# Redesigning a minibinder against a DUF1687 protein

The target is a DUF1687-domain-containing protein from Sordariomycetes.

Target sequence: MFRFHKPMDIITLFHKAASPASMRVAAVLRQASAAASEADSRRPEFKLEVTEEAPTADQFHTILAYAGTAHIPSIIKGATTEKDALKKFQENVGSFERPVVVDWNNGKVHAGDSESEILKMLGALPKEA

Starting binder sequence: SEEEEEKEEEKEEFEEMVRYLIRQMRAKPKAQFLLDYAKELEREVEADPYKAREVAEKGFERLIEEIEEKAKKDEELRELAELIKSMLEYVRSR

Computed backbone of the complex, before any changes:
């Protein structure tokens, strides 16, 4: 572990405002972010990025690697392999199913609206003592 | 030797700093143009523990040069530039 001033980890929500599930996920993440920023909070701080833009090619490839093969259908409807998912995404970026929550620093992805899985992801964030 | 072990540990620290920077860059679509530079820097730092500090210093300096003009126009890139500068300051203090 290195000594320089460590910035906050980044959590990205790939959001779809028209989706009630995505709105619920956004609310969970915004509430958690606000709670973590309080002066005497024991929760790890993180920087929340909410975007409705599609992931870049590198981001998408990273998301698939983090998620693992079993979870590919949750990210790209109808895809079961990484190769097929990459092809479908290249053909139509709209095939990317939102919401998707990504923890870039710890290599974790949640595709869906499970509050318990999201809170579990946030609880695993490193906290600087 | 103790000297060799200290140099290996310092190299590993600089490698971890570069890996952390790469993960921060992945989170930022606008920073993707720096990924190849950062990945090459990771390899260069790994190559020789006795040169790792010098390589890390020069590498962070180059990354700052590459991002500098874009960071003036973009807050997200400005934050990344500040991180790289803090890493450079740390390496120089070693």
């Amino acid at each position: 572990m290195f000594r320089f001033h460590k910035p906050m980890d980044i959590i990205t929500l790939f959001h779809k405002a028209a989706s009630p599930a995505s709105m619920r996920v956004a609310a969970v993440l915004r509430q958690a972010s606000a709670a973590a920023s309080e002066a005497d909070s024991r929760r790890p701080e993180f920087k929340l990025e909410v975007t409705e833009e599609a992931p870049t090619a590198d981001q998408f490839h990273t998301i698939l690697a983090y998620a693992g093969t079993a979870h590919i259908p949750s990210i790209i409807k109808g895809a079961t392999t990484e190769k097929d998912a990459l092809k479908k995404f290249q053909e139509n970026v709209g095939s990317f199913e939102r919401p998707v929550v990504v923890d870039w620093n710890n290599g974790k992805v949640h595709a869906g609206d499970s509050e318990s899985e999201i809170l579990k992801m946030l609880g695993a964030l490193p906290k600087e003592a | 030797s103790e000297e060799e072990e200290e140099k290996e540990e310092e190299k590993e620290e600089f490698e971890e700093m570069v890996r952390y920077l790469i993960r921060q860059m992945r989170a930022k679509p606008k920073a993707q143009f720096l990924l190849d530079y950062a990945k090459e820097l990771e390899r260069e730092v790994e190559a020789d523990p006795y040169k790792a500090r010098e390589v890390a210093e020069k590498g962070f300096e180059r990354l700052i040069e590459e991002i500098e003009e874009k960071a003036k126009k973009d807050e997200e890139l400005r934050e990344l530039a500040e991180l790289i500068k803090s890493m450079l300051e740390y390496v120089r203090s070693r």

Every structure and every verdict on binding here is a computed prediction, not a measurement.

## Step 1: A27→L + L35→W + Y90→M

The starting binder is the current lead. Its A27, in helix 1, rests against target I10 and W104; its L35, in helix 2, meets target D58; and its Y90, in helix 4, lies on target R3 and F4. These replacements are predicted to destabilize the complex severely. No reliable bound arrangement emerges, so any of them could be responsible.

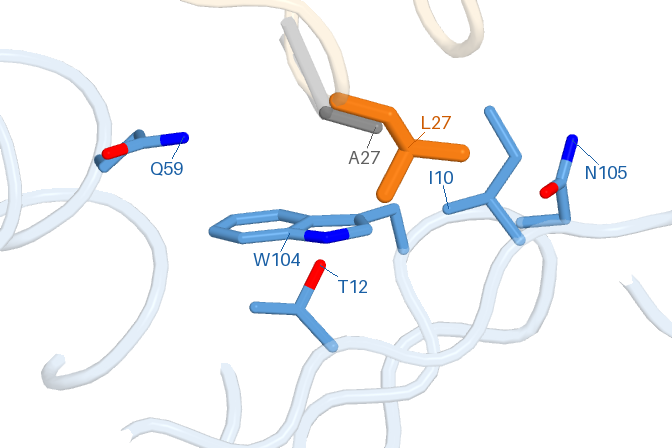
A27→L overlaid on the earlier pose near target I10 and W104, with the old side chain gray, the new one orange and target residues blue. Only one of the repeated predictions is pictured each time, with dashes for its possible hydrogen bonds; the text goes by what most predictions agree on, which may be fewer bonds.

## Step 2: E16→M + A27→L

Binder E16, in helix 1, touches target F2, while A27 sits against target I10 and W104. The modelled interaction gets much weaker, again without a trustworthy docking position. Both steps so far include leucine at 27, hinting that there is little room beyond alanine's methyl group.

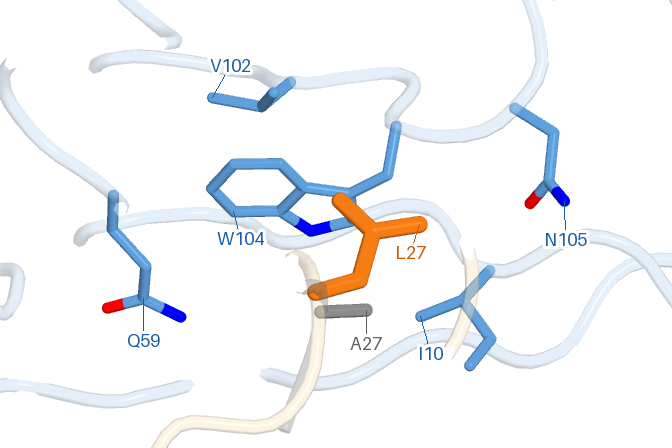
A27→L overlaid on the earlier pose beside target I10, Q59 and W104.

## Step 3: E13→W + R26→H + Q32→K

In binder helix 1, E13 touches target F2, and R26 forms a salt bridge with target D58 and a backbone hydrogen bond to target Q59. Binder Q32, in helix 2, grazes target T56, D58 and Q59. This variant is expected to be a far weaker binder, and its placement is uncertain. Histidine, shorter than arginine and mostly neutral, probably cannot sustain the salt bridge.

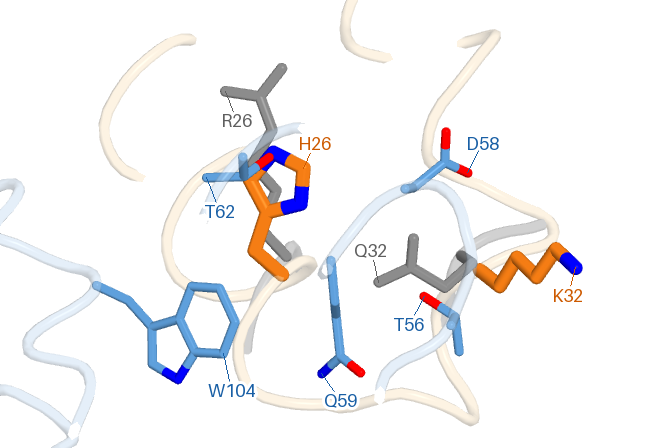
R26→H + Q32→K with target T56, D58, Q59, T62 and W104.

## Step 4: A27→F + Q32→K

Binder A27 lies against target I10 and W104, and Q32 only brushes the target's T56 to Q59 stretch. The pair is predicted to destabilize the complex greatly, leaving no dependable pose. A phenyl ring may crowd position 27, although lysine at 32 has now also appeared in two setbacks.

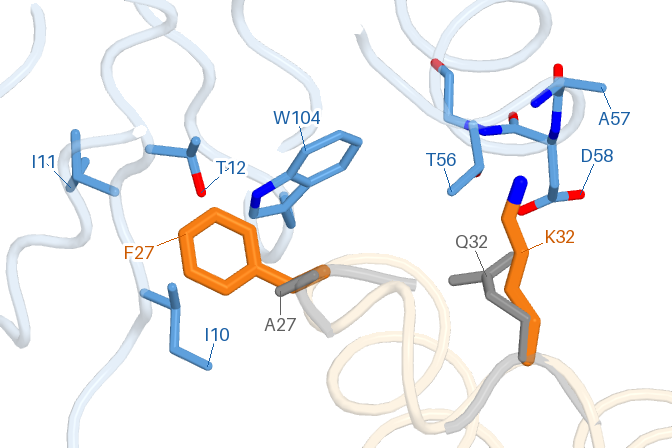
A27→F + Q32→K overlaid on the earlier pose near target I10, T56, Q59 and W104.

## Step 5: E13→M + R23→P + P29→A

Binder E13 contacts target F2, R23 in helix 1 contacts target N105, and P29 at the start of helix 2 contacts target T56. The modelled interaction weakens sharply, and the binder finds no convincing position. Proline at 23 is a natural suspect because it cannot donate the backbone hydrogen bond a helix needs.

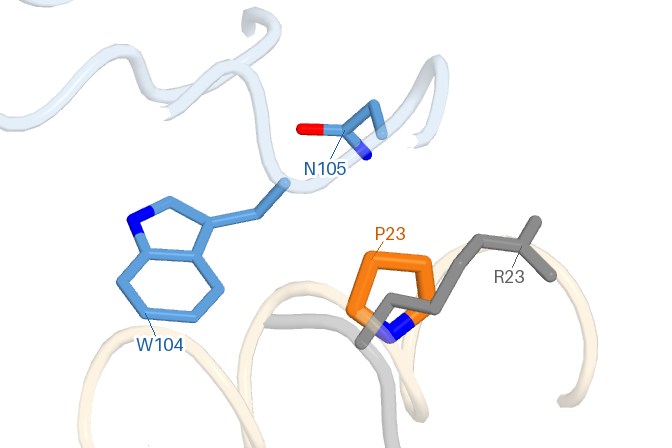
R23→P beside target W104 and N105.

## Step 6: Q24→Y + Q32→S

Binder Q24, in helix 1, leans on target I10, while Q32 makes only glancing contact. Predicted binding is essentially unchanged, and the current lead stays. Y24 reaches target P7 as well as I10, and binder K28 gains a salt bridge with target E49, but S32 has no lasting contact. Position 24 apparently has room for a large side chain.

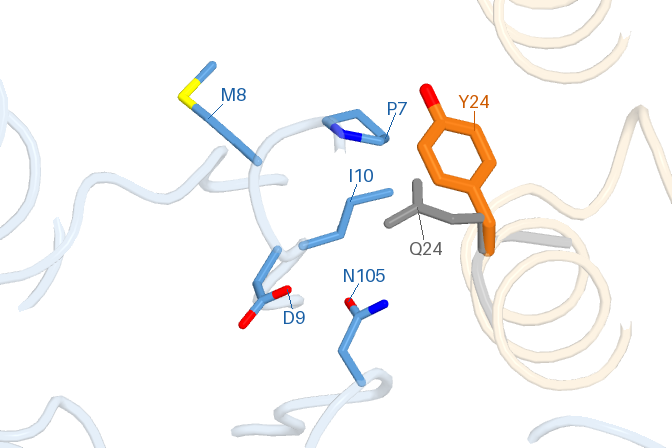
Q24→Y near target P7, M8 and I10.

## Step 7: Q24→N + P29→E

Binder Q24 touches target I10, and P29 touches target T56. A much weaker binder is expected, with no credible bound geometry. Asparagine may be too short to cover I10, or glutamate may give up useful rigidity while bringing negative charge toward target D58.

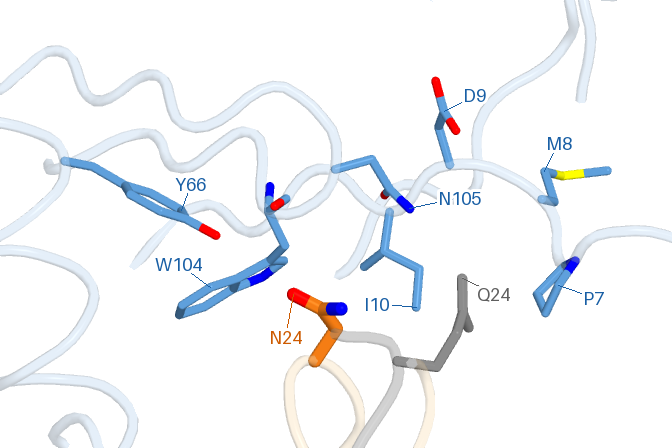
Q24→N near target P7, I10 and W104.

## Step 8: M17→W + L35→N + E79→G

Binder M17, in helix 1, nestles against target F2 and F4; L35 meets target D58; and E79, in helix 4, pairs with target K47. The modelled interaction gets weaker, and the pose is unresolved. Glycine cannot keep that salt bridge and tends to loosen helices, though the other replacements may contribute.

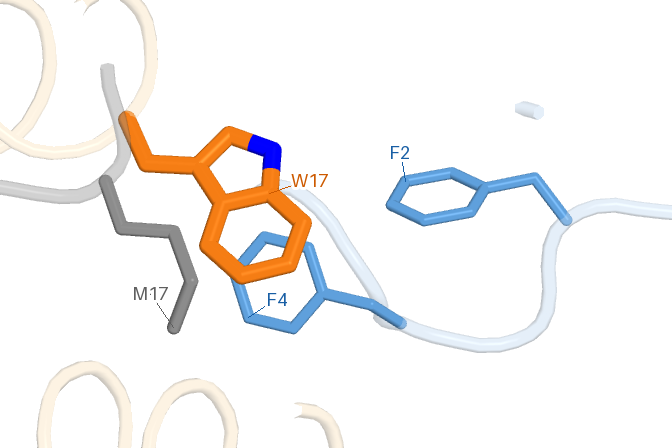
M17→W beside target F2 and F4.

## Step 9: P29→T + L35→G + L83→F

Binder P29 and L35 touch target T56 and D58, respectively, while L83 in helix 4 rests on target F4 and P7. Together the replacements are predicted to destabilize the complex. Without a reliable pose, one can only suggest that losing proline and introducing glycine unsettles helix 2.

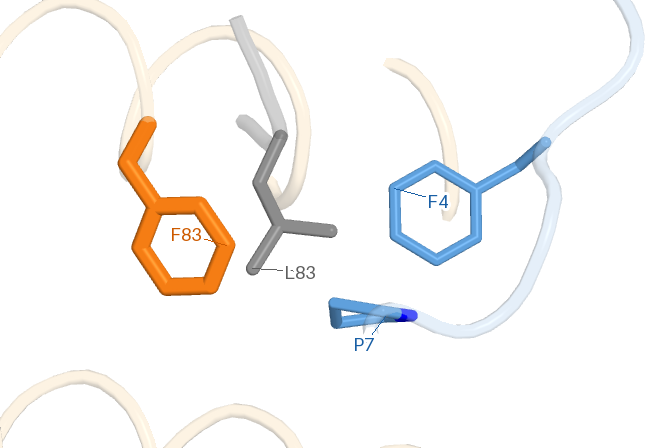
L83→F beside target F4 and P7.

## Step 10: A27→V + K28→S + S86→L

Binder A27 contacts target I10 and W104, loop residue K28 lies near the similarly charged target K47, and S86 in helix 4 skims target F4 and H5. The result is expected to be a far weaker binder, with no settled placement. Even valine may be too bulky at 27, although no enlargement there has been tested alone.

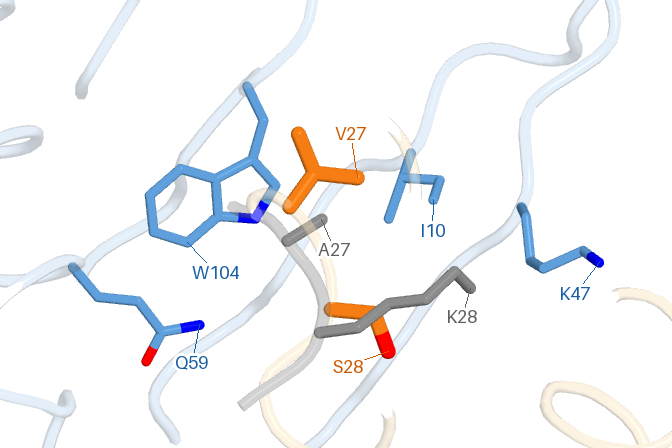
A27→V + K28→S with target I10, K47, Q59 and W104.

## Step 11: E13→W + L83→V

Binder E13 touches target F2, and L83 covers target F4 and P7. The modelled interaction holds about level, so neither replacement is kept. V83 preserves both contacts, W13 merely grazes target F4, and binder Y90 loses its contact with that residue. Tryptophan is tolerated at 13 here, which shifts suspicion for step 3 toward R26→H and Q32→K.

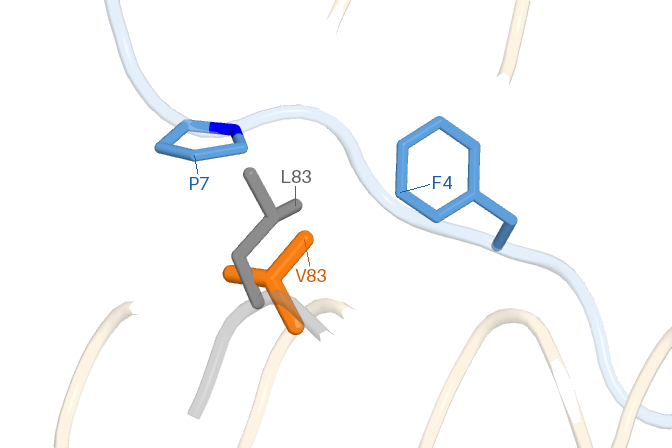
L83→V beside target F4 and P7.

## Step 12: Q24→R + M87→F

Binder Q24 rests on target I10, and M87 in helix 4 rests on target F4. This pair is predicted to stabilize the complex, and the variant becomes the current lead.

R24 lies along target P7 and I10 and hydrogen-bonds to the backbone of target M8. F87 keeps the F4 contact, while binder E13 loses target F2 and binder L83 loses target F4. Tyrosine at 24 also reached P7 without a net gain, so the new hydrogen bond or the aromatic pairing at 87 may make the difference.

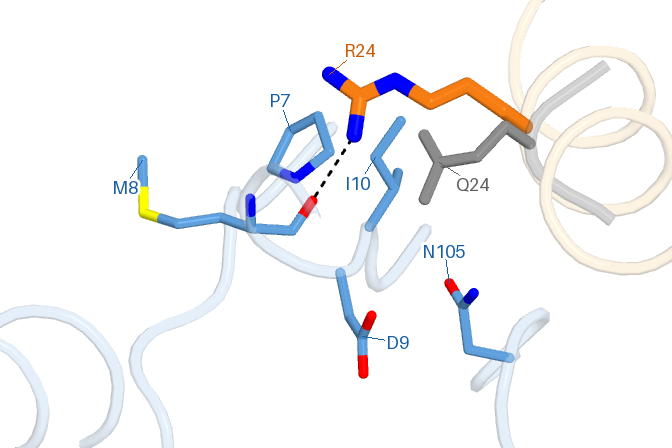
Q24→R near target P7, M8 and I10.

## Step 13: R23→I + Y90→D

In the current lead, binder R23 contacts target W104 and N105, and Y90 lies on target R3 and F4. The modelled interaction gets stronger, and both replacements are carried forward.

I23 keeps the same partners, perhaps offering the tryptophan a better nonpolar surface, while D90 makes only faint contact. Binder E16 and Y20 now reach target F4. However, Y20 loses its hydrogen bond to target P7, and binder R24 leaves P7 and approaches the positive target K47. These mixed changes do not clearly explain the gain.

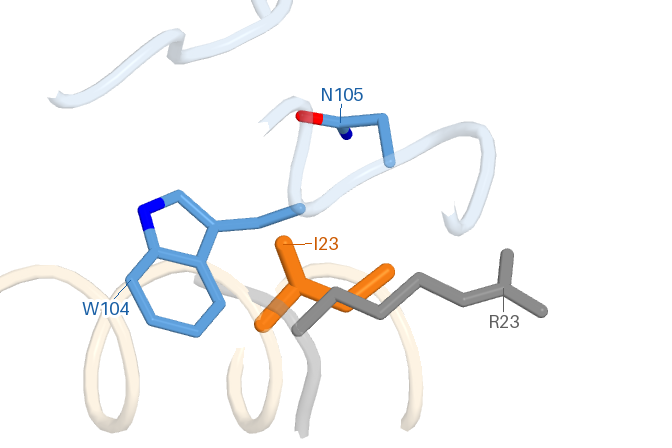
R23→I beside target W104 and N105.

## Step 14: Y20→V + R26→S + Q32→H

Binder Y20, in helix 1, covers target F4, K6 and P7. Binder R26 bridges to target D58, hydrogen-bonds to target Q59 and T62, and leans on target W104, while Q32 now hydrogen-bonds to target T56. The replacements are predicted to destabilize the complex heavily.

H32 keeps its hydrogen bond, but V20 no longer reaches K6, and S26 only grazes Q59 and W104. Binder K39 also loses a salt bridge with D58. A new bridge from binder E16 to target K6 apparently cannot compensate.

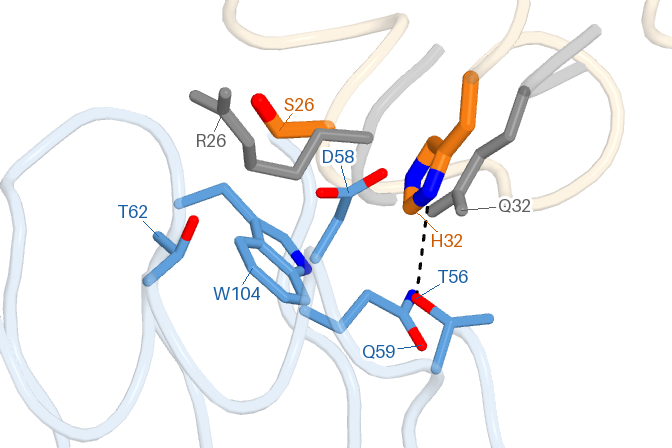
R26→S + Q32→H with target T56, D58, Q59, T62 and W104.

## Step 15: R26→Q + E76→L + E79→Q

Binder R26 engages target D58, Q59, T62 and W104. In helix 4, binder E76 sits near the likewise negative target E49, and E79 pairs with target K47. Expect a much weaker binder from this combination. Q26 retains only the backbone hydrogen bond to Q59, L76 and Q79 lose steady contact, and binder K39 again loses D58. The missing salt bridges probably outweigh any relief of repulsion.

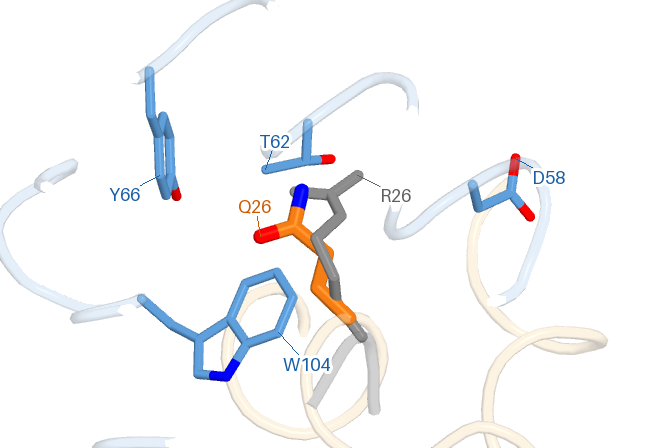
R26→Q near target D58, T62 and W104.

## Step 16: E16→Q + K28→R + E76→K

Binder E16 touches target F2 and F4, K28 pairs with target E49 while lying near target K47, and E76 faces E49 with the same charge. These replacements are predicted to stabilize the complex, and all enter the current lead.

Q16 and R28 keep their predecessors' contacts, while K76 forms a salt bridge with E49. Binder E13 gains contact with target F4 and a hydrogen bond to the backbone of target R3, and binder R24 is no longer near K47. Turning repulsion into attraction at 76 is a likely contributor, though it is not isolated.

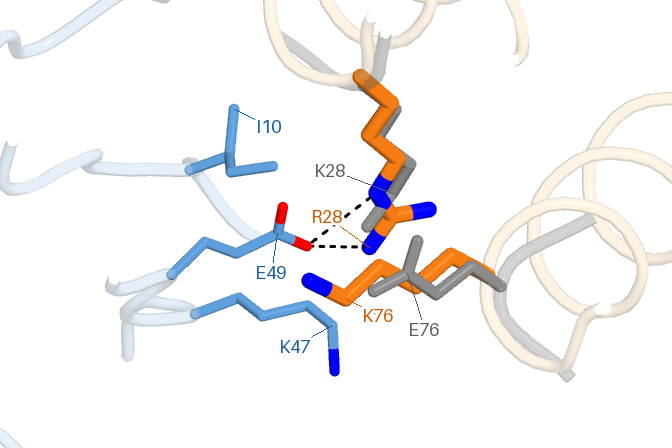
K28→R + E76→K with target I10, K47 and E49.

## Step 17: R26→E + R94→K

Binder R26 contacts target D58, Q59, T62 and W104, and the terminal R94 rests against target R3 despite their shared charge. The modelled interaction gets weaker, so the current lead stands.

E26 keeps the Q59 backbone bond and W104 contact but loses D58 and T62. K94 just brushes target F2, and contacts shuffle around the target's N-terminus. The lost salt bridge probably matters, yet this charge reversal costs less than the serine and glutamine variants did, so the W104 contact or the accompanying replacements may matter too.

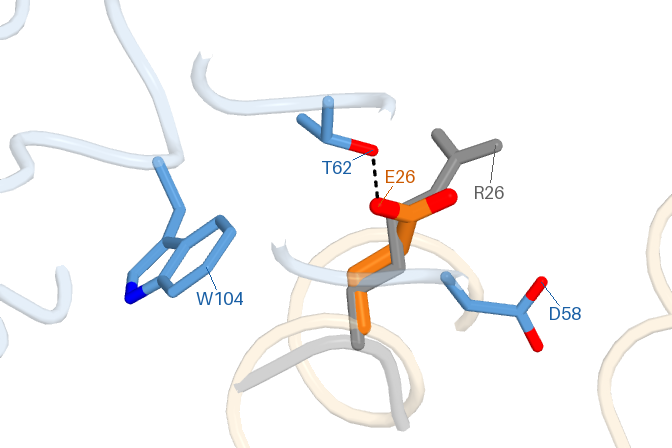
R26→E near target D58, T62 and W104.

## What this target wants from a binder

The best design comes from step 16 and is expected to be a far stronger binder than the start, with a confidently modelled interface. It carries E16→Q + R23→I + Q24→R + K28→R + E76→K + M87→F + Y90→D.

Final binder sequence: SEEEEEKEEEKEEFEQMVRYLIIRMRARPKAQFLLDYAKELEREVEADPYKAREVAEKGFERLIEEIEEKAKKDEKLRELAELIKSFLEDVRSR

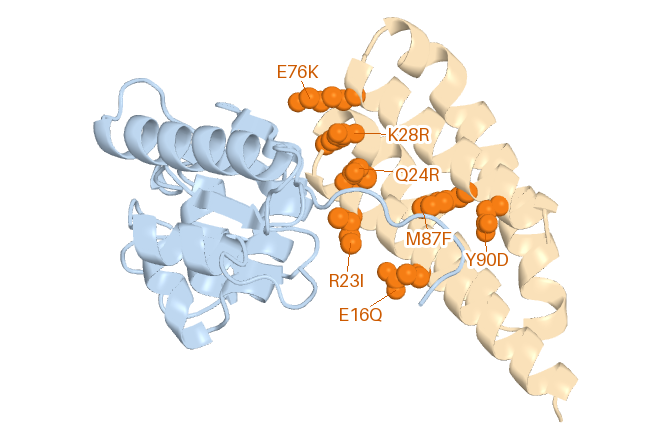
The final complex, with the target pale blue, the binder pale orange and side chains that differ from the start as orange spheres.

The predictions favor a largely nonpolar cradle for target F4 and P7, built from binder M17, Y20, L83 and F87, with polar E13 and Q16 alongside target F2 and F4. Position 90 need not be aromatic. Around target I10 and W104, they favor hydrophobic I23, small A27, and a long hydrogen-bond donor at 24 that reaches the backbone of target M8.

They also favor matched charges: binder R26 for target D58, binder R28 and K76 for target E49, and binder E79 for target K47. Arginine suits position 26 because it offers both charge and the length to lie against target T62 and W104.

The predictions discourage enlarging binder A27, replacing R26, P29, L35 or E79, and putting proline or glycine within the helices. Every step changed several residues together, so these are patterns across variants, and no single replacement's effect is established.